# Side-chain preferences of a minibinder against a bacterial acyltransferase

The target is a bacterial acyltransferase, of which the sequence used here may be a single domain. The binding site consists of a short strand and the loops around it, where exposed backbone lies among hydrophobic and acidic side chains.

Target sequence: MNHEPDDYFSYREAEPIEIGDNCWLGANSIILPAVRLGQHTVVAAGSVVTKSFPEGDVVIGGNPARVIKTLGPYRGNK

Starting minibinder, 79 residues: SPLRVLMELLSLLQKFRPRHVIIYLKDGKWRITINASNLSDKEVDRIEEELRKIAEEQGVKIYAEFKGPDGEIIRIFEN

Structure prediction before any mutation:
């Protein structure tokens, strides 16, 4: 067995985390593997983000995180 | 734990707010792609210093590519 269970889970964590432009991650927030955050996603402090918010332009929060507020379109293209 | 390392990497990168970040663990190595087109050479130096500290403290391997505005690799960190 080398294959300790931790080694097995490490190999299974290949799915990337992706953070887009102008995102803000609040203090002590947790972003799980495989989560994608689109541009201008604001994560409230202490949130646990378990799924993707790929369109961006949102404030998300909670455990599990959900949309709290939508933001206006981010103009950043620089 | 892998989650702790991930959170430390994200916390570090949030301080500098590169334009785009991809992080994953594959083959026992943390692999990071950083669009650093908005960062100075000094800021990249600082990120590399912090990556080395995280790698040492957590006992992990890190490979990071810093990319410029055209997607070209401008710097590689690997401990």
């Amino acid at each position: 067995m080398n294959h300790e269970p931790d080694d097995y889970f490490s190999y299974r964590e290949a799915e990337p985390i992706e953070i887009g432009d102008n995102c803000w991650l609040g203090a002590n927030s947790i972003i799980l593997p495989a989560v994608r955050l689109g541009q201008h996603t604001v994560v409230a402090a202490g949130s646990v983000v378990t799924k993707s918010f790929p369109e961006g332009d949102v404030v998300i929060g909670g455990n599990p995180a959900r949309v709290i507020k939508t933001l206006g379109p981010y103009r950043g293209n620089k | 734990s892998p989650l702790r390392v991930l959170m430390e990497l994200l916390s570090l990168l949030q301080k500098f707010r590169p334009r785009h970040v991809i992080i994953y663990l594959k083959d026992g190595k943390w692999r990071i792609t950083i669009n650093a087109s908005n960062l100075s050479d000094k800021e990249v130096d600082r990120i590399e210093e912090e990556l080395r500290k995280i790698a040492e403290e957590q006992g992990v391997k890190i490979y990071a590519e810093f990319k410029g505005p055209d997607g070209e690799i401008i710097r590689i960190f690997e401990n």

All structures and binding effects here are model predictions, and experiments might show otherwise.

Initially, the binder's first helix rests against target I17, L25, I30, I31 and P33, while its first strand pairs with the backbone of target I17, I19 and D21. Each candidate is made from the best design so far, called the template. Residues belong to the binder unless marked as the target's.

## The helix, the strand and their connecting loop

The first candidate, with R to L at position 17 and R to Y at position 19, is predicted to be a far worse binder than the template. In the template, loop residue R17 hydrogen-bonds to target N22 and the backbone of target C23 and lies against target W24, while strand residue R19 forms a salt bridge with target D21. Neither replacement is charged, and leucine offers no side-chain hydrogen bonds. The candidate cannot be placed reliably on the target, however, so its contacts are unknown and neither edit can be singled out.

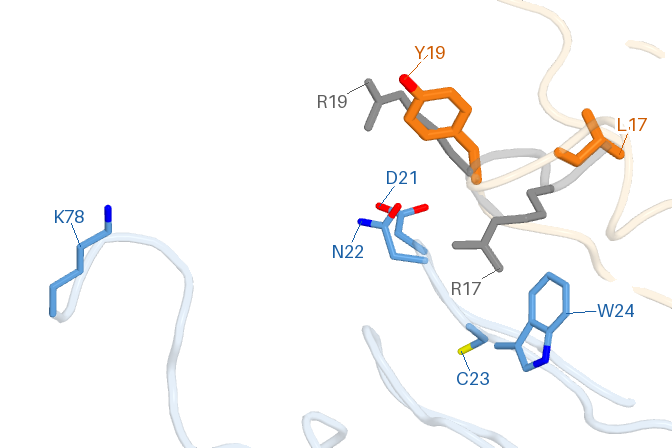
R to L at position 17 and R to Y at position 19 near target D21, N22, C23 and W24, with old side chains gray, new ones orange and target residues blue. Only one of the repeated predictions is pictured each time, with dashes for its possible hydrogen bonds; some don't hold up in repeat predictions, and the text doesn't count them.

With Q to V at position 14, in the helix, predicted binding holds. Valine gives up glutamine's hydrogen bond to the backbone of target C23, and R17 loses its own, but valine touches target I19 as well as target L25. Added hydrophobic contact may offset the lost bonds. The template keeps Q14.

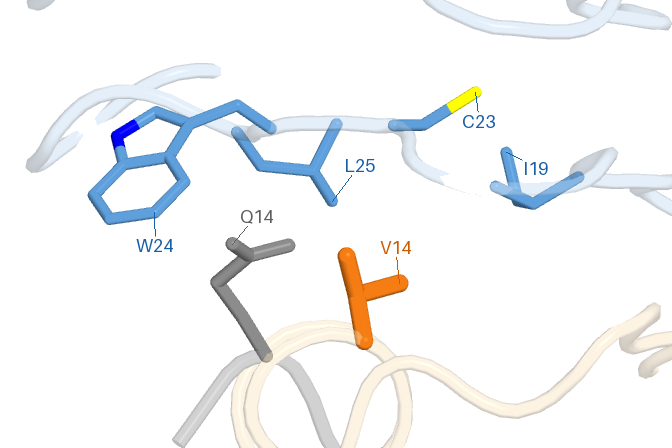
Q to V at position 14, with target I19, C23, W24 and L25.

Two strand edits, V to L at position 21 and I to L at position 23, boost predicted affinity. Both positions retain their backbone hydrogen bonds, and the longer L21 now reaches target I19, as does Q14. Better enclosure of that isoleucine is a plausible cause, although the edits are not tested separately. Both enter the template.

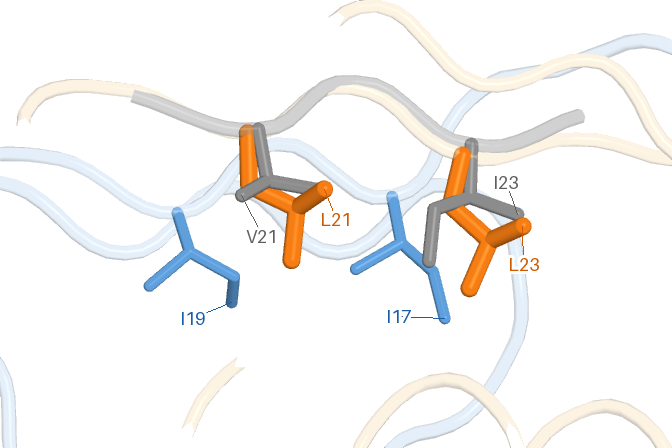
V to L at position 21 and I to L at position 23, with target I17 and I19.

The candidate with R to N at position 19 and L to V at position 21 looks, in the model, like a much poorer binder than the template. Backbone pairing survives, but asparagine loses the salt bridge to target D21 and the contact with target N77. Neither V21 nor Q14 packs against target I19. Either set of losses could matter, and both edits are discarded.

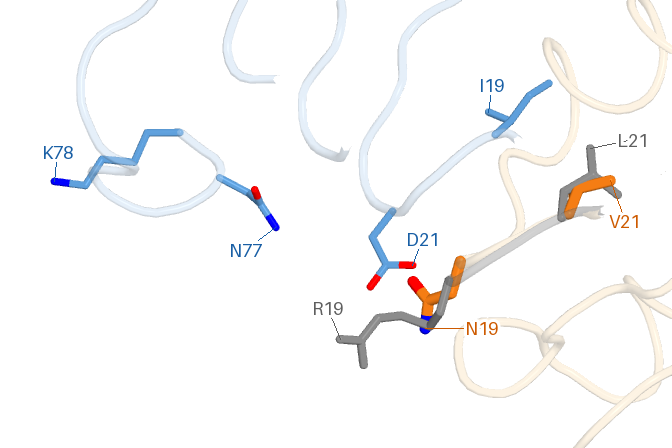
R to N at position 19 and L to V at position 21, with target I19, D21 and N77.

For R to K at position 17, P to G at position 18 and L to V at position 23, computed binding worsens sharply. Lysine preserves arginine's charge but finds no stable contact, while V23 keeps its backbone bond. G18 gains a backbone bond to target N22, and H20 takes over from R19 in making a backbone bond to target D21. Exchanging rigid proline for flexible glycine may let the loop rearrange unfavorably, though no edit is isolated. The template stands.

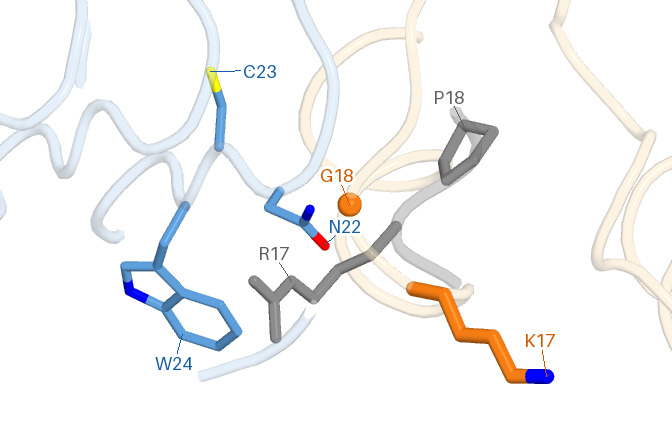
R to K at position 17 and P to G at position 18, with target N22, C23 and W24.

The single edit R to D at position 19 severely compromises predicted affinity. The backbone bond to target D21 persists, but the salt bridge gives way to two neighboring negative charges, and Q14 loses contact with target I19. Backbone pairing apparently cannot compensate when attraction turns into repulsion. R19 stays.

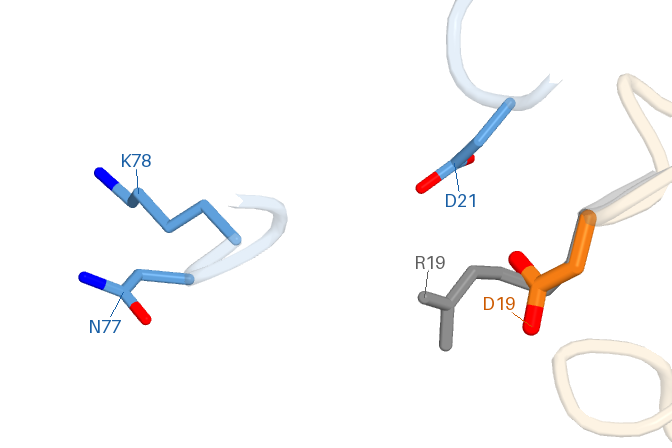
R to D at position 19, with target D21, N77 and K78.

## The helix face and the polar contacts beside it

A candidate with L to Q at position 6, M to Q at position 7 and Q to N at position 14 is modelled as a better binder than the template. Where L6 touches target I17 and P33, Q6 keeps the former contact, lies against target Y11, and hydrogen-bonds to both that tyrosine and the backbone of target I31. Q7 only grazes target I30, against which methionine packs. The shorter N14 bonds to the backbone of target L25 in place of target C23, and binder P2 and L25 also gain contact with target Y11. This partly hydrophobic surface seems to reward amides that reach its polar groups. All three edits are carried forward.

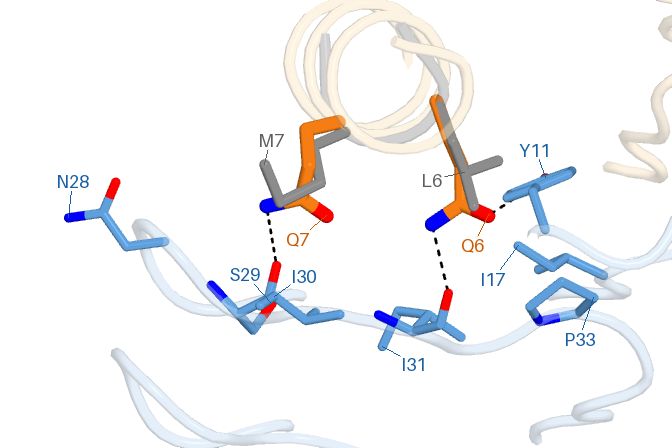
L to Q at position 6 and M to Q at position 7, with target Y11, I17, I30, I31 and P33.

When R to E at position 19 accompanies Y to V at position 24, predicted binding worsens greatly. Glutamate still touches target D21 but cannot form a salt bridge with another acid. Valine keeps tyrosine's contact with target P16 and adds target A14 and E15, while P2 and Q6 lose target Y11. The charge reversal is a likely contributor, given the aspartate result, but valine's share is unknown. Neither edit is kept.

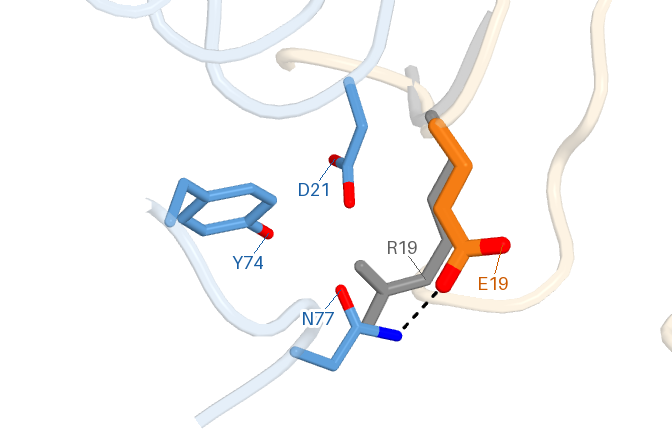
R to E at position 19, with target D21, Y74 and N77.

The edit R to Q at position 17 raises computed affinity. Glutamine retains the bond to the backbone of target C23 and the contact with target W24, while dropping the bond to target N22. Elsewhere, L10 gains contact with target I17, and D27 loses a backbone bond to target E13. Since lysine fails to hold this site, hydrogen-bond geometry probably matters more here than charge. Q17 joins the template.

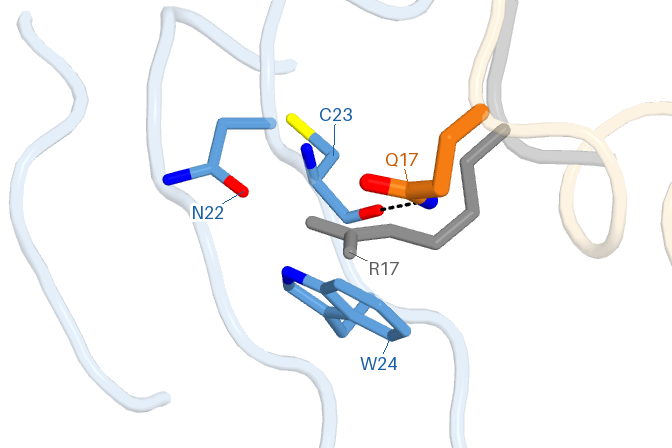
R to Q at position 17, with target N22, C23 and W24.

## Along the paired strand

The candidate with H to K at position 20 is predicted to bind neither better nor worse than the template. Histidine's hydrogen bond and packing with target E18 are exchanged for a salt bridge to the same residue, apparently an even trade. The template retains H20.

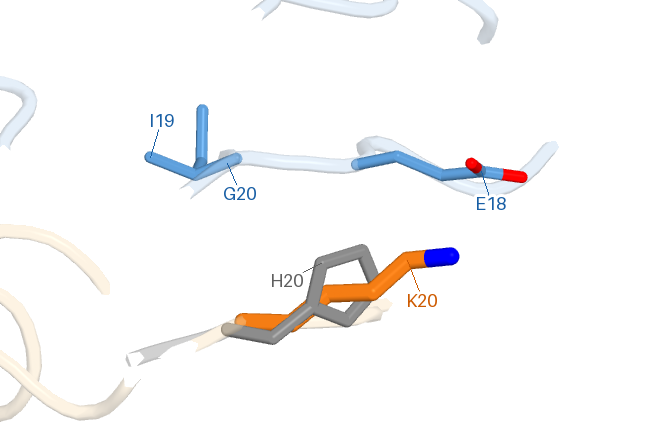
H to K at position 20, with target E18, I19 and G20.

With Y to E at position 24, modelled binding worsens. Glutamate still touches target P16, but neighboring binder L25 loses its backbone bond to target A14 and its contact with target E13, and P2 leaves target Y11. Aromatic rings stack well on proline, whereas a carboxylate may be unwelcome along this acidic stretch. Y24 remains.

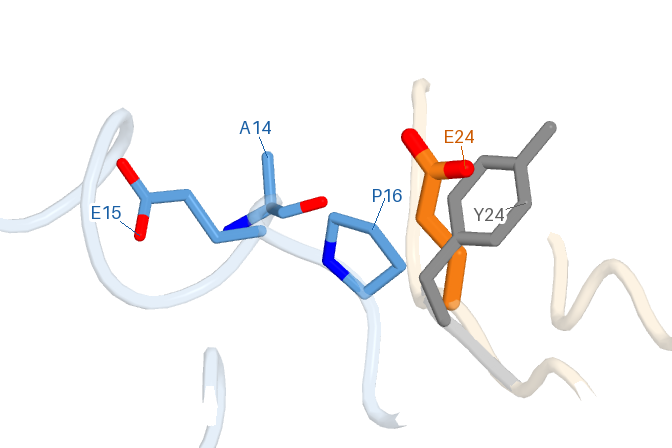
Y to E at position 24, with target A14, E15 and P16.

Together, L to F at position 3, R to H at position 19 and L to F at position 25 reduce predicted affinity. F3 loses leucine's contact with target I30, and H19 offers target D21 a hydrogen bond in place of the salt bridge. F25 merely brushes target A14, losing the backbone bond there and the packing against target Y11 and E13. P2 and Q6 also lose target Y11. Poorly fitting rings, lost charge or both may be responsible, and the template is unchanged.

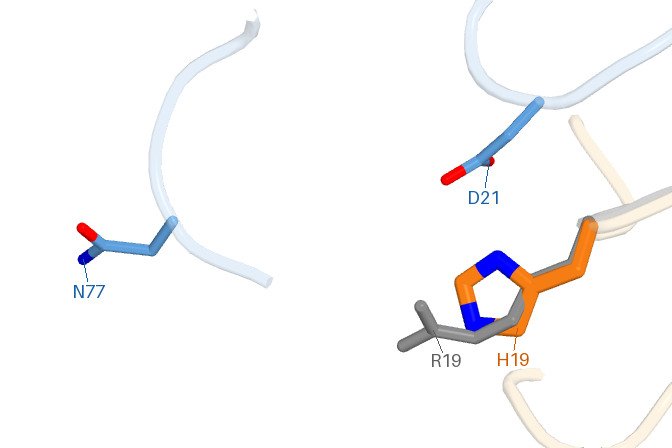
R to H at position 19, with target D21 and N77.

## The start of the helix and the strand hairpin

The candidate with Q to L at position 6, restoring the starting residue, is expected to be a worse binder than the template. Leucine regains target P33 but cannot make the side-chain hydrogen bonds to target Y11 and I31. Q7 takes up a bond to the backbone of target I31, evidently without making up the difference. This single edit supports a contribution from Q6 itself, which is retained.

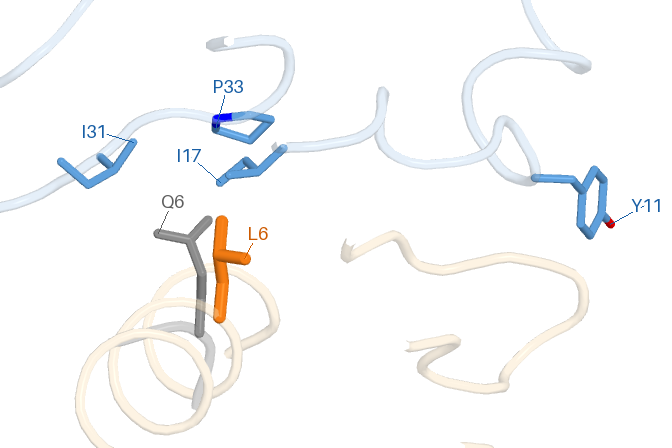
Q to L at position 6, with target Y11, I17, I31 and P33.

After I to A at position 32, in the second strand, computed binding holds steady. Neither residue makes lasting contact with the target, which probably explains the tolerance. The template keeps I32.

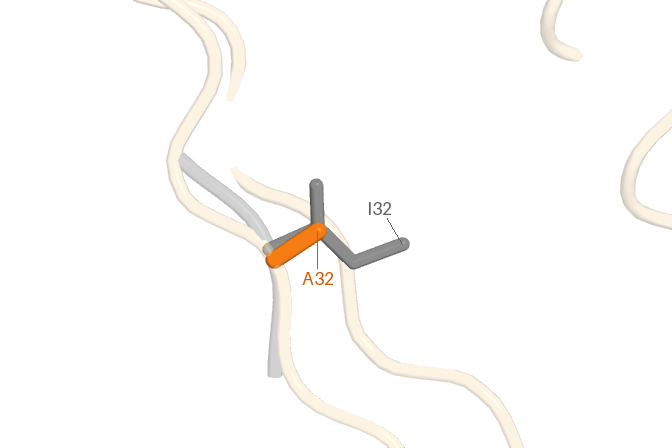
I to A at position 32, with no target residue near enough to be drawn.

The edit L to V at position 25 leaves predicted affinity about the same. Valine preserves the backbone bond to target A14 and lies against target R12, E13 and A14, though no longer target Y11. Q6 also loses that tyrosine, but P2 and Q6 gain target F9, and L3 gains a backbone bond to target D6. These exchanges seem to cancel, and binder L25 stays.

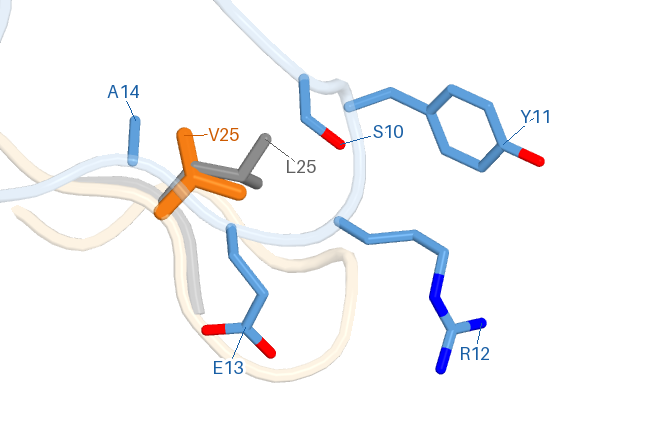
L to V at position 25, with target Y11, R12, E13 and A14.

The candidate with L to R at position 3 and D to N at position 27 looks like a weaker binder than the template in the predictions. Arginine scarcely reaches target I30, against which leucine packs, and N27 loses aspartate's marginal contact with target E13. Q6 also parts from target Y11, and binder L25 from target E13. A charged side chain may suit target I30 poorly, though the two edits are not separated. Neither is adopted.

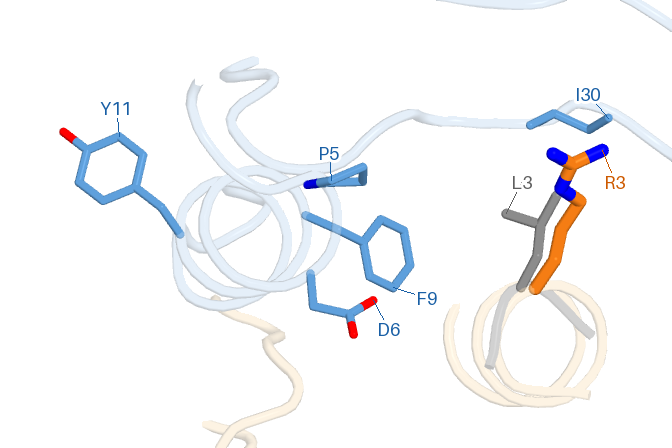
L to R at position 3, with target D6, F9, Y11 and I30.

## The interface as a whole

The best design is the template established by R to Q at position 17. It differs from the start by Q6, Q7, N14, Q17, L21 and L23, and is predicted to bind far better, through a confidently modelled interface.

Final sequence: SPLRVQQELLSLLNKFQPRHLILYLKDGKWRITINASNLSDKEVDRIEEELRKIAEEQGVKIYAEFKGPDGEIIRIFEN

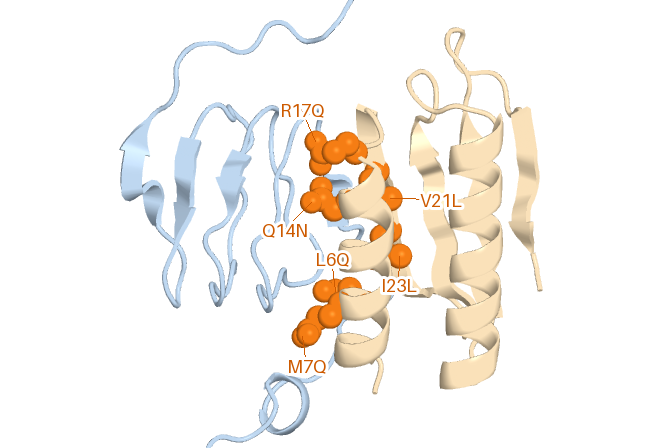
The final complex, with the target pale blue, the binder pale orange and the side chains that differ from the start as orange spheres.

The predictions favor a binder strand whose positions 19, 21, 23 and 25 pair with the target backbone. The clearest side-chain preference is for arginine at position 19, opposite target D21: every candidate replacing it fares worse, although only aspartate is tested alone. Leucines at 21 and 23 are favored as a pair, with L21 covering target I19, and tyrosine at 24 suits target P16. Position 20 accepts histidine or lysine, and position 25 leucine or valine.

On the helix and loop, the predictions favor glutamine at 6 for target Y11 and the backbone of target I31, and glutamine at 17 for target C23 and W24. N14 supplies further bonds to the target backbone, though its separate benefit is untested, while L3 and L10 cover the target's isoleucines. The predictions argue against acidic residues at 19 or 24 and, less certainly because the edits come in groups, against phenylalanine at 3 or 25, arginine at 3, leucine or lysine at 17, and glycine at 18.